The binder covers a surface made mostly of β-strands on the mannose-binding lectin of Plasmopara halstedii, where hydrophobic side chains lie among charged ones.

Target sequence: MKIIFSFLVALPLVKGIYKLPDGMSKCPVVGGPHGKPFDDTTMVQPGQKVESITICYNDRVDGIGMKFTPLSGFSQDPFHGSRKHCNESKLASDEYIIIMEAQTVKDDDHTKISYVRFMTNKKNIIEGGKETEEDDKKASCKAPEKHQLGGFFGRYGEEIDAIGPIWVQMDPIIYEPYHQNPQQVPVSNGQYNQYTQQAPQDSDSSDSIATKSYNY

Starting nanobody: QVQLQESGGGLVQAGGSLRLSCAVSGSISSIILMDWYRQAPGKQRELVASLFRGVPPDYADSVKGRFTITRDNAKNTVYLQMNSLKPEDTAVYYCHAYVLSRKGSGRPKEYWGQGTQVTVSS

A model of the two together, with the target as the first chain:
Amino acid sequence: MKIIFSFLVALPLVKGIYKLPDGMSKCPVVGGPHGKPFDDTTMVQPGQKVESITICYNDRVDGIGMKFTPLSGFSQDPFHGSRKHCNESKLASDEYIIIMEAQTVKDDDHTKISYVRFMTNKKNIIEGGKETEEDDKKASCKAPEKHQLGGFFGRYGEEIDAIGPIWVQMDPIIYEPYHQNPQQVPVSNGQYNQYTQQAPQDSDSSDSIATKSYNY
Amino acid sequence: QVQLQESGGGLVQAGGSLRLSCAVSGSISSIILMDWYRQAPGKQRELVASLFRGVPPDYADSVKGRFTITRDNAKNTVYLQMNSLKPEDTAVYYCHAYVLSRKGSGRPKEYWGQGTQVTVSS
């Protein structure tokens, strides 16, 4: 008599454990699980010049984006959500964002981003949306030393459903080529930055030298 | 309008402890950043500790592990606990606050206390 085991293996929905490039870090995402994912990690670079932040809002954060120029390559201006009622805040040449706060609201069982606040190294505030008085609906995080806000990750639909900052090292990273050390073969097993929200599909993650931009 | 009043300064022997208080008149909830500064004779005023709402505090390297900044919203007060005091900690200590404007984006208003003297004898 043959015993038949039927396995319904529900593969866990693996949140992308994705190696974050050197010189980048993320805070935990704030918001709900709805909408489509977005992640600026592949566009931002250590040493980039951040020119402005755009917040589009009414009673909710409808859209958010940044404008920046990589150390090499063309200016980029990724934007997520809807371009309705936008305000672009330009940063001075020596000004950069070091703190982000996000606040949530629950609307028809959907958690969405209702408000964002940023503080620069010059203590200037940039904000958009509608604040809540509920302290448990607020979250803040701060850039690591010598890092700035470089971009965002999260989820969007017609409004921003979830958001988090990508902190980017202000100084560029210079890698030595592998073959410049023929006596020593580095053991590269990808043990850097094991905590990431990105899907593990990007084959370019190990090549973060700023001079290797492709035309996109 | 916000007013800040420091207290708890005084004379203490090296290795001792003091707790400074900064009493806030007005709403402490509108304060997004509280700092402690100090100024020794003949020196420029320097940042000692910084507390932004909702994130871990920052400290000057010279005081890390010895000083702790905390905030008590119920008492409308910010504290600086100073342990293992050294003669080089001798200074006037100032409380400083950045207060949000209701008008949104822009520069927060800054408020300073009058200062409290800390003297650490060897």

Numbering runs sequentially along each chain and follows no antibody scheme. All structures and effects on binding here are computed predictions, not laboratory measurements. Each step mutates the reference, the best binder so far, and residues belong to the binder unless marked as the target's.

Step 1 changes I to Y at position 32 in CDR1, where the isoleucine rests on target I125. Predicted binding is reduced, and the starting design remains the reference. Y32 reaches target M119 and I125 and hydrogen-bonds to the backbone of target K123, but P108 loses target I125. The larger ring may gain its contacts at CDR3's expense.

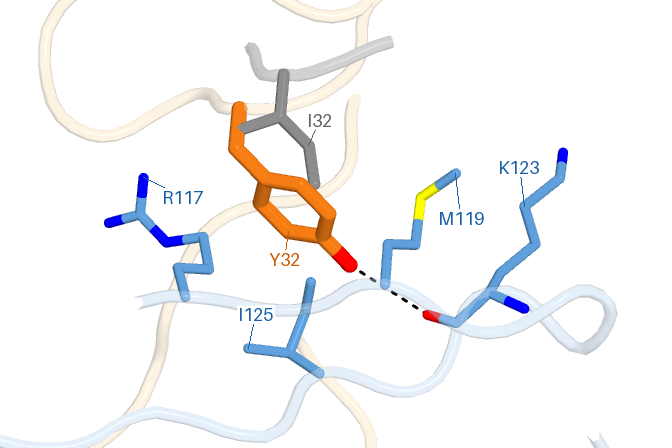
I to Y at position 32, with the old side chain gray, the new one orange, and target R117, M119, K123 and I125 blue. Dashes in these pictures mark polar contacts in a single prediction; some don't hold up in repeat predictions, and the text doesn't count them.

Step 2 pairs L to D at position 33 with F to L at position 52. L33 touches target K123, and F52 covers target I99 and M119. Predicted binding is essentially unchanged, so neither mutation is kept. D33 forms a salt bridge with target K123 and L52 keeps the ring's partners, but D58 loses its bridge to target K142 and V55 loses some packing. The gains and losses may cancel.

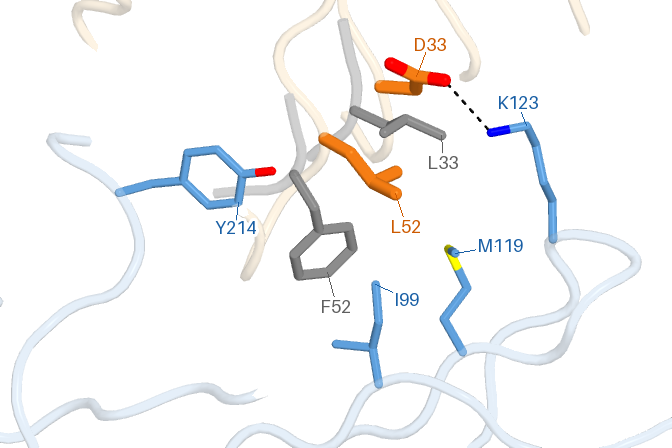
L to D at position 33 and F to L at position 52, with target I99, M119 and K123.

Step 3 makes S to N at position 105 in CDR3, where the serine hydrogen-bonds with target E127. The variant ranks better and becomes the reference. N105 still bonds to the backbone of target E127, adds a hydrogen bond to target S89 and lies against target I126. The longer amide apparently reaches a strand that serine cannot.

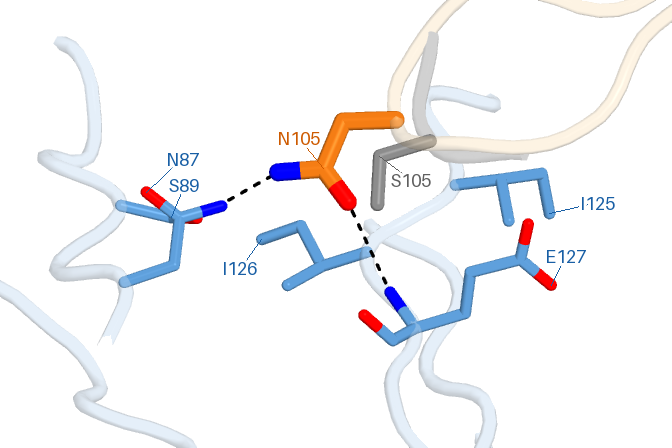
S to N at position 105, with target S89, I126 and E127.

Step 4 is K to R at position 103, whose lysine only grazes target E127. Predicted affinity is lower, and the lysine stays. Arginine makes the same marginal contact, which leaves the decline unexplained.

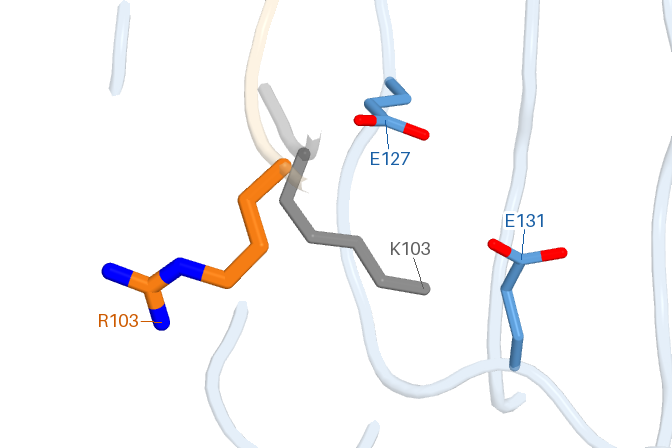
K to R at position 103, with target E127 and E131.

Step 5 combines G to D at position 54 and D to W at position 58, both in CDR2. G54 skims target S140, and D58 forms a salt bridge with target K142. This is a much poorer predicted binder and is dropped. It cannot be placed reliably on the target; losing either the charge pair or glycine's flexibility could be responsible.

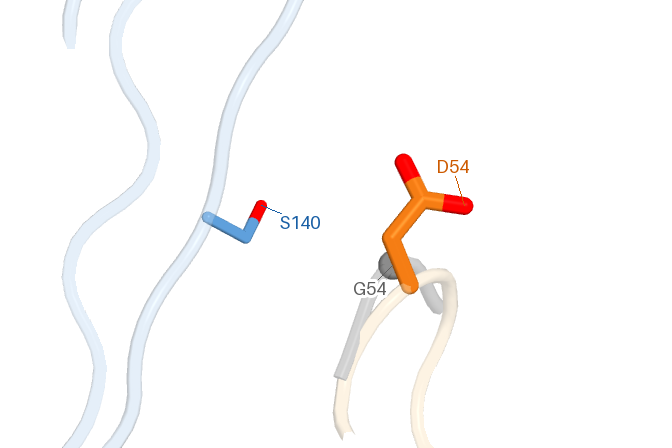
G to D at position 54, overlaid on the reference pose beside target S140.

Step 6 changes I to Q at position 32, which in the current reference leans on target R117. The variant ranks far worse and is set aside. Q32 hydrogen-bonds to that arginine, but the binder shifts, separating G104 from target E127 and N105 from target S89 and I126. A compact hydrophobic residue here may help keep CDR3 aligned.

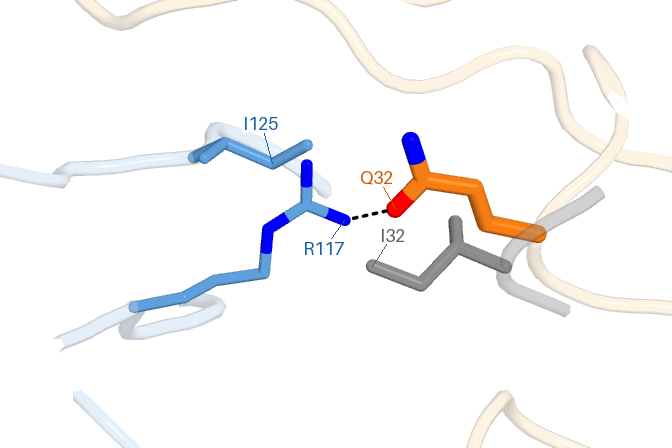
I to Q at position 32, with target R117 and I125.

Step 7 joins I to E at position 32 with R to Y at position 53. I32 touches target R117, while R53 sits near that like charge and forms a salt bridge with target E101. Predicted binding is sharply reduced, and the reference stands. No dependable pose emerges, so contacts cannot show which mutation matters.

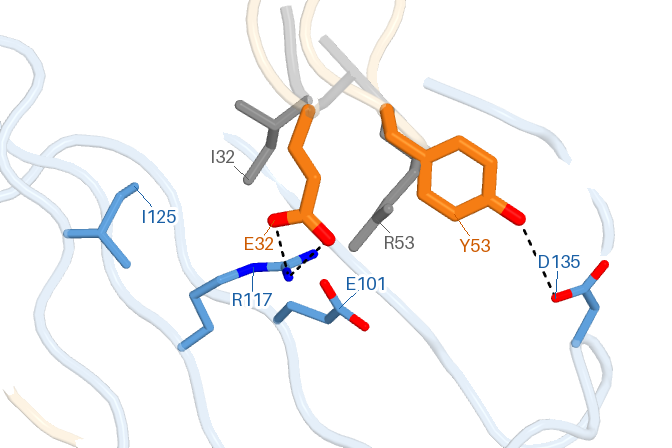
I to E at position 32 and R to Y at position 53, with target E101 and R117.

Step 8 makes I to Q at position 32 and F to M at position 52. I32 meets target R117, and F52 meets target I99 and M119. The pair is predicted to diminish binding greatly and is discarded. Its placement is uncertain. Q32 was already costly alone, so this says little about methionine.

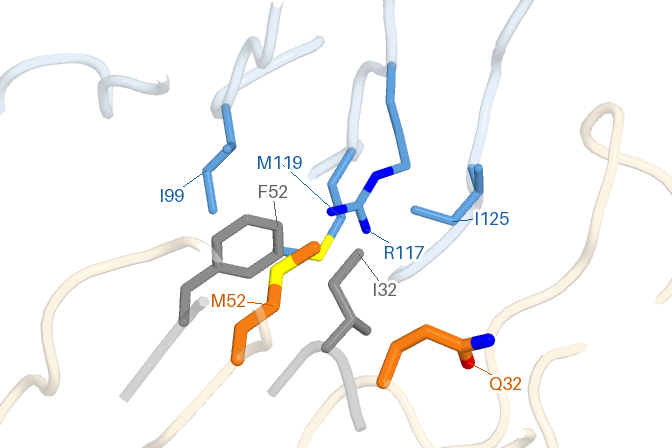
I to Q at position 32 and F to M at position 52, with target I99, R117 and M119.

Step 9 introduces G to N at position 104 and G to F at position 106. These glycines hydrogen-bond through their backbones to target E127 and I125, respectively. Predicted affinity is far lower, and both glycines stay. The model offers no trustworthy complex, but side chains could plausibly obstruct a loop running so close to the target strand.

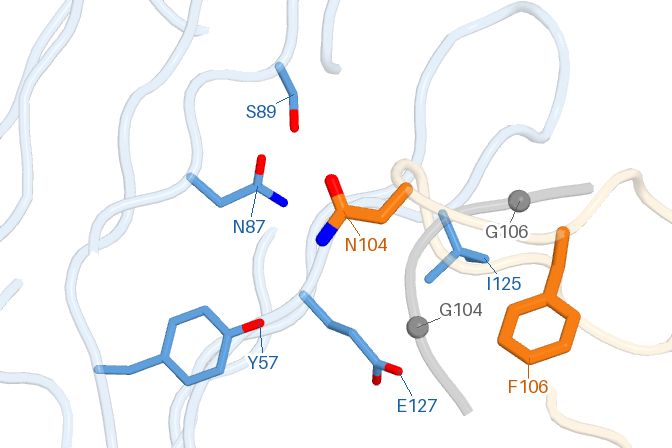
G to N at position 104 and G to F at position 106, overlaid on the reference pose near target I125 and E127.

Step 10 couples F to L at position 52 with G to Q at position 54. F52 lies on target I99 and M119, and G54 brushes target S140. The design ranks far worse and is not kept. Its pose is unresolved. Since L52 was tolerated in step 2, albeit with another partner, suspicion leans toward the lost glycine.

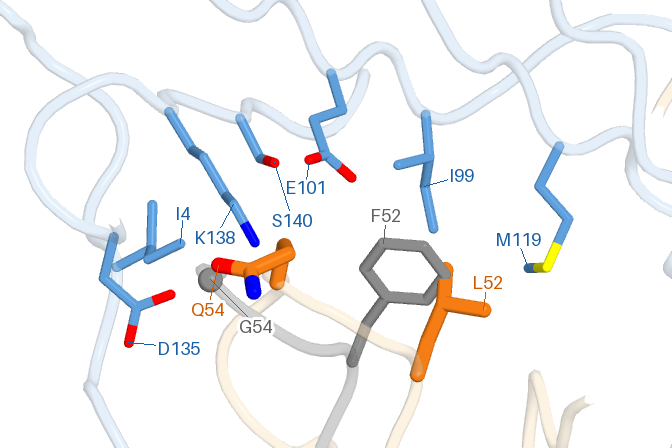
F to L at position 52 and G to Q at position 54, with target I99, M119 and S140.

Step 11 makes G to N at position 54, at the edge of target S140, and R to V at position 107, whose arginine hydrogen-bonds to the backbone of target K122. Predicted binding is greatly reduced, leaving the reference in place. There are no reliable contacts to read. Every replacement of G54 has accompanied a large decline, which suggests that CDR2 needs glycine's backbone freedom, though none was tested alone.

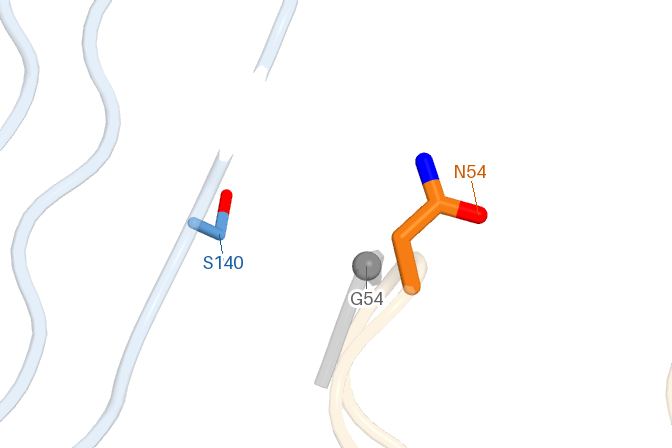
G to N at position 54, overlaid on the reference pose beside target S140.

Step 12 brings F to Y at position 52 and P to G at position 108. F52 covers target I99 and M119, and P108 touches target I125. The result is a better predicted binder, and both mutations carry forward. Y52 keeps the same partners, while G108 scarcely reaches target K123. In a shifted pose, D35 and Y37 bond to that lysine and Y98 meets target M119, while I32 leaves target R117. A looser CDR3 may permit this, but the tyrosine could also contribute.

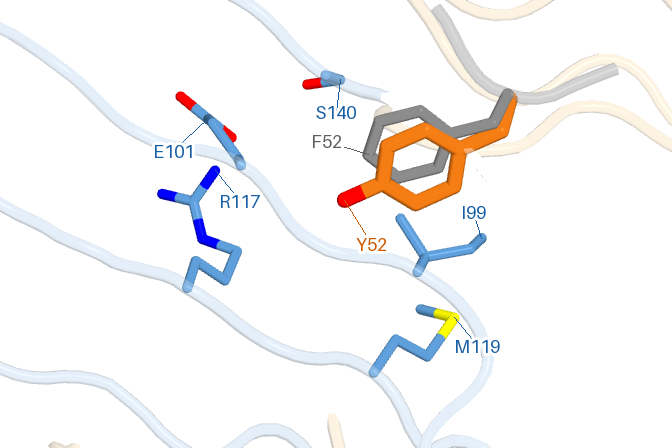
F to Y at position 52, with the earlier binder overlaid on the new pose near target I99, E101 and M119.

Step 13 applies K to R at position 103 to the new reference, where lysine still just skirts target E127. Predicted affinity is about level, and the reference is retained. Arginine is equally peripheral, with no evident contact to gain.

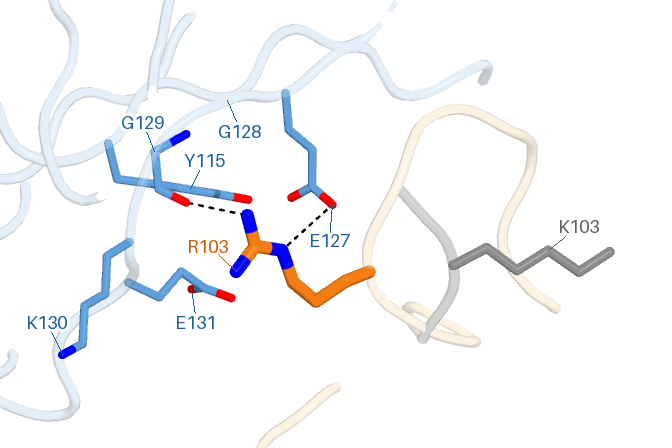
K to R at position 103, with target Y115, E127 and E131.

Step 14 combines Y to E at position 98 with G to W at position 106. Y98 spans target M119, K123 and I125 and bonds to the lysine's backbone; G106 pairs with the backbone of target I125. The variant ranks much worse and is dropped. The binder moves, E98 hardly meets target K123, and W106 finds no lasting partner. Lost aromatic packing and lost backbone pairing are both plausible causes.

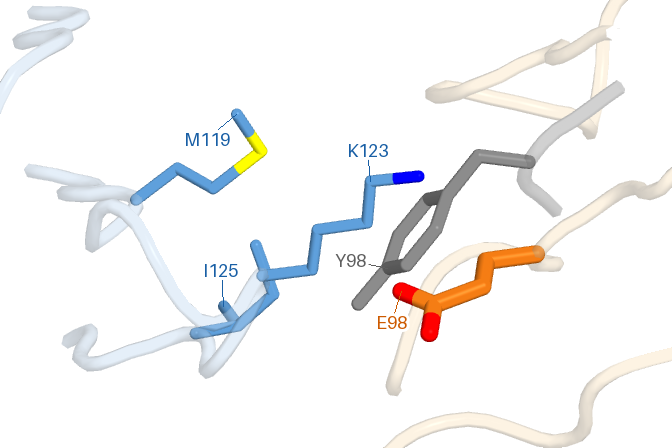
Y to E at position 98, with target M119, K123 and I125.

Step 15 makes I to L at position 28 and N to Y at position 105. I28 has no consistent contact, whereas N105 engages target S89, I126 and E127. Predicted affinity is much lower, so neither is adopted. L28 stays unengaged, and Y105 hydrogen-bonds to target E95 and N124 while still touching target I126. The pose shifts and Y98 leaves target M119, perhaps because the new ring cannot fit where the amide did.

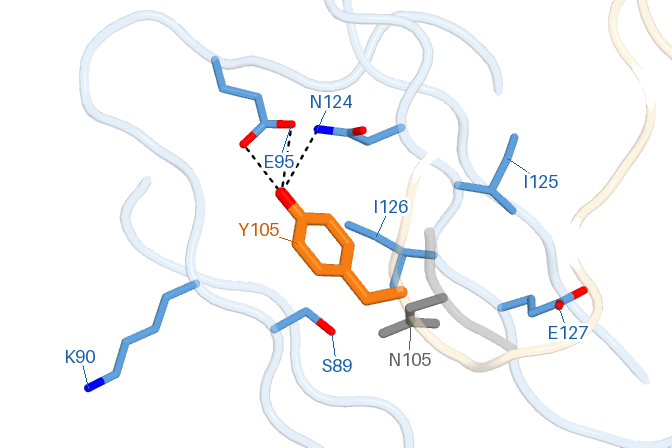
N to Y at position 105, with target S89, E95, N124 and I126.

Step 16 pairs Y to L at position 52 with V to D at position 55. Y52 sits on target I99 and M119, and V55 on target S140, C141 and K142. Predicted binding falls steeply, and the reference holds. No clear pose is found, although pressing a carboxylate into valine's packing site would probably be costly.

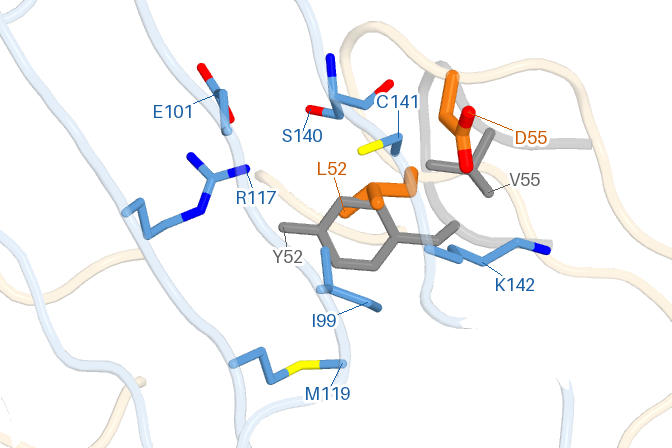
Y to L at position 52 and V to D at position 55, with target I99, M119 and S140 to K142.

Step 17 changes D to E at position 58 and G to L at position 108. D58 forms a salt bridge with target K142, and G108 grazes target K123. Together they are predicted to boost binding, giving a new reference. E58 keeps the bridge and also lies against target K142. L108 contacts target M119, K123 and I125 and pairs with the backbone of target K123. As the pose adjusts, I32 regains target R117, while D35 and Y37 release target K123. Better hydrophobic coverage probably helps, but the mutations' shares cannot be separated.

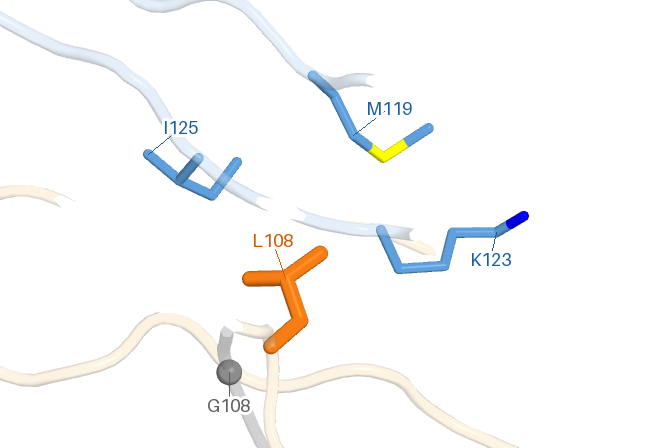
G to L at position 108, with target M119, K123 and I125.

Step 18 makes L to G at position 100 and L to R at position 108. L100 rests on target R117 and I125, and L108 on target M119, K123 and I125. This far poorer predicted binder is discarded. G100 has no stable contact, and R108 turns to target N124 while still touching target I125. The binder shifts, and G104 and N105 lose hydrogen bonds. The leucines together seem to hold CDR3 in place.

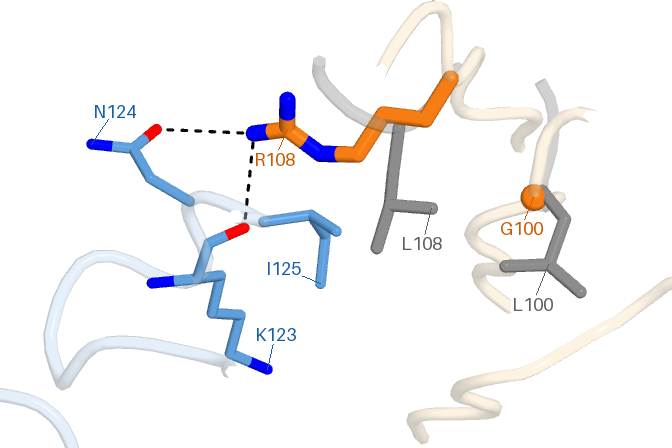
L to G at position 100 and L to R at position 108, with the earlier binder overlaid on the new pose near target K123, N124 and I125.

The best design is that of step 17, a far better predicted binder than the start, with a confidently modelled interface. It carries F to Y at position 52, D to E at position 58, S to N at position 105 and P to L at position 108.

Final sequence: QVQLQESGGGLVQAGGSLRLSCAVSGSISSIILMDWYRQAPGKQRELVASLYRGVPPEYADSVKGRFTITRDNAKNTVYLQMNSLKPEDTAVYYCHAYVLSRKGNGRLKEYWGQGTQVTVSS

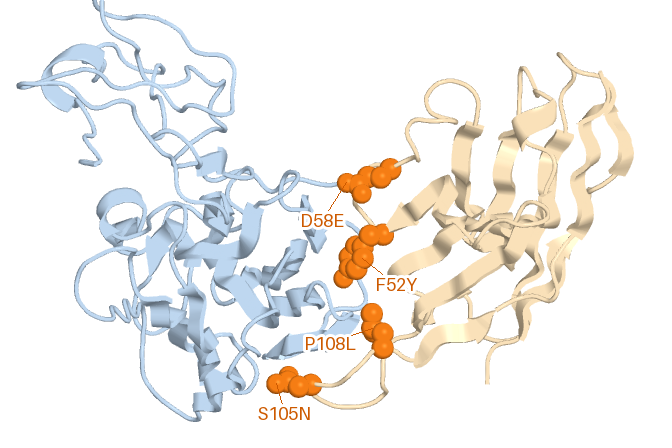
The whole final complex, with the target pale blue, the binder pale orange and the mutated side chains as orange spheres.

The predictions favor a CDR3 that follows the target strand from K123 to E127. It works best with glycines at 104 and 106 for backbone hydrogen bonds, and with Y98, L100 and L108 covering the patch around target M119, K123 and I125. Asparagine at 105, linking target S89 and E127, is the only gain traced to a single mutation. Elsewhere they favor isoleucine at 32, an aromatic ring at 52 over target I99 and M119, glycine at 54, valine at 55 and an acidic residue at 58 facing target K142.

They disfavor polar or bulky residues at 32 and, on evidence from paired mutations, replacing the glycines at 54, 104 and 106, placing a ring at 105, or putting charge at 55, 98 or 108. A new hydrogen bond is not expected to help if the binder gives up its CDR3 contacts to make it.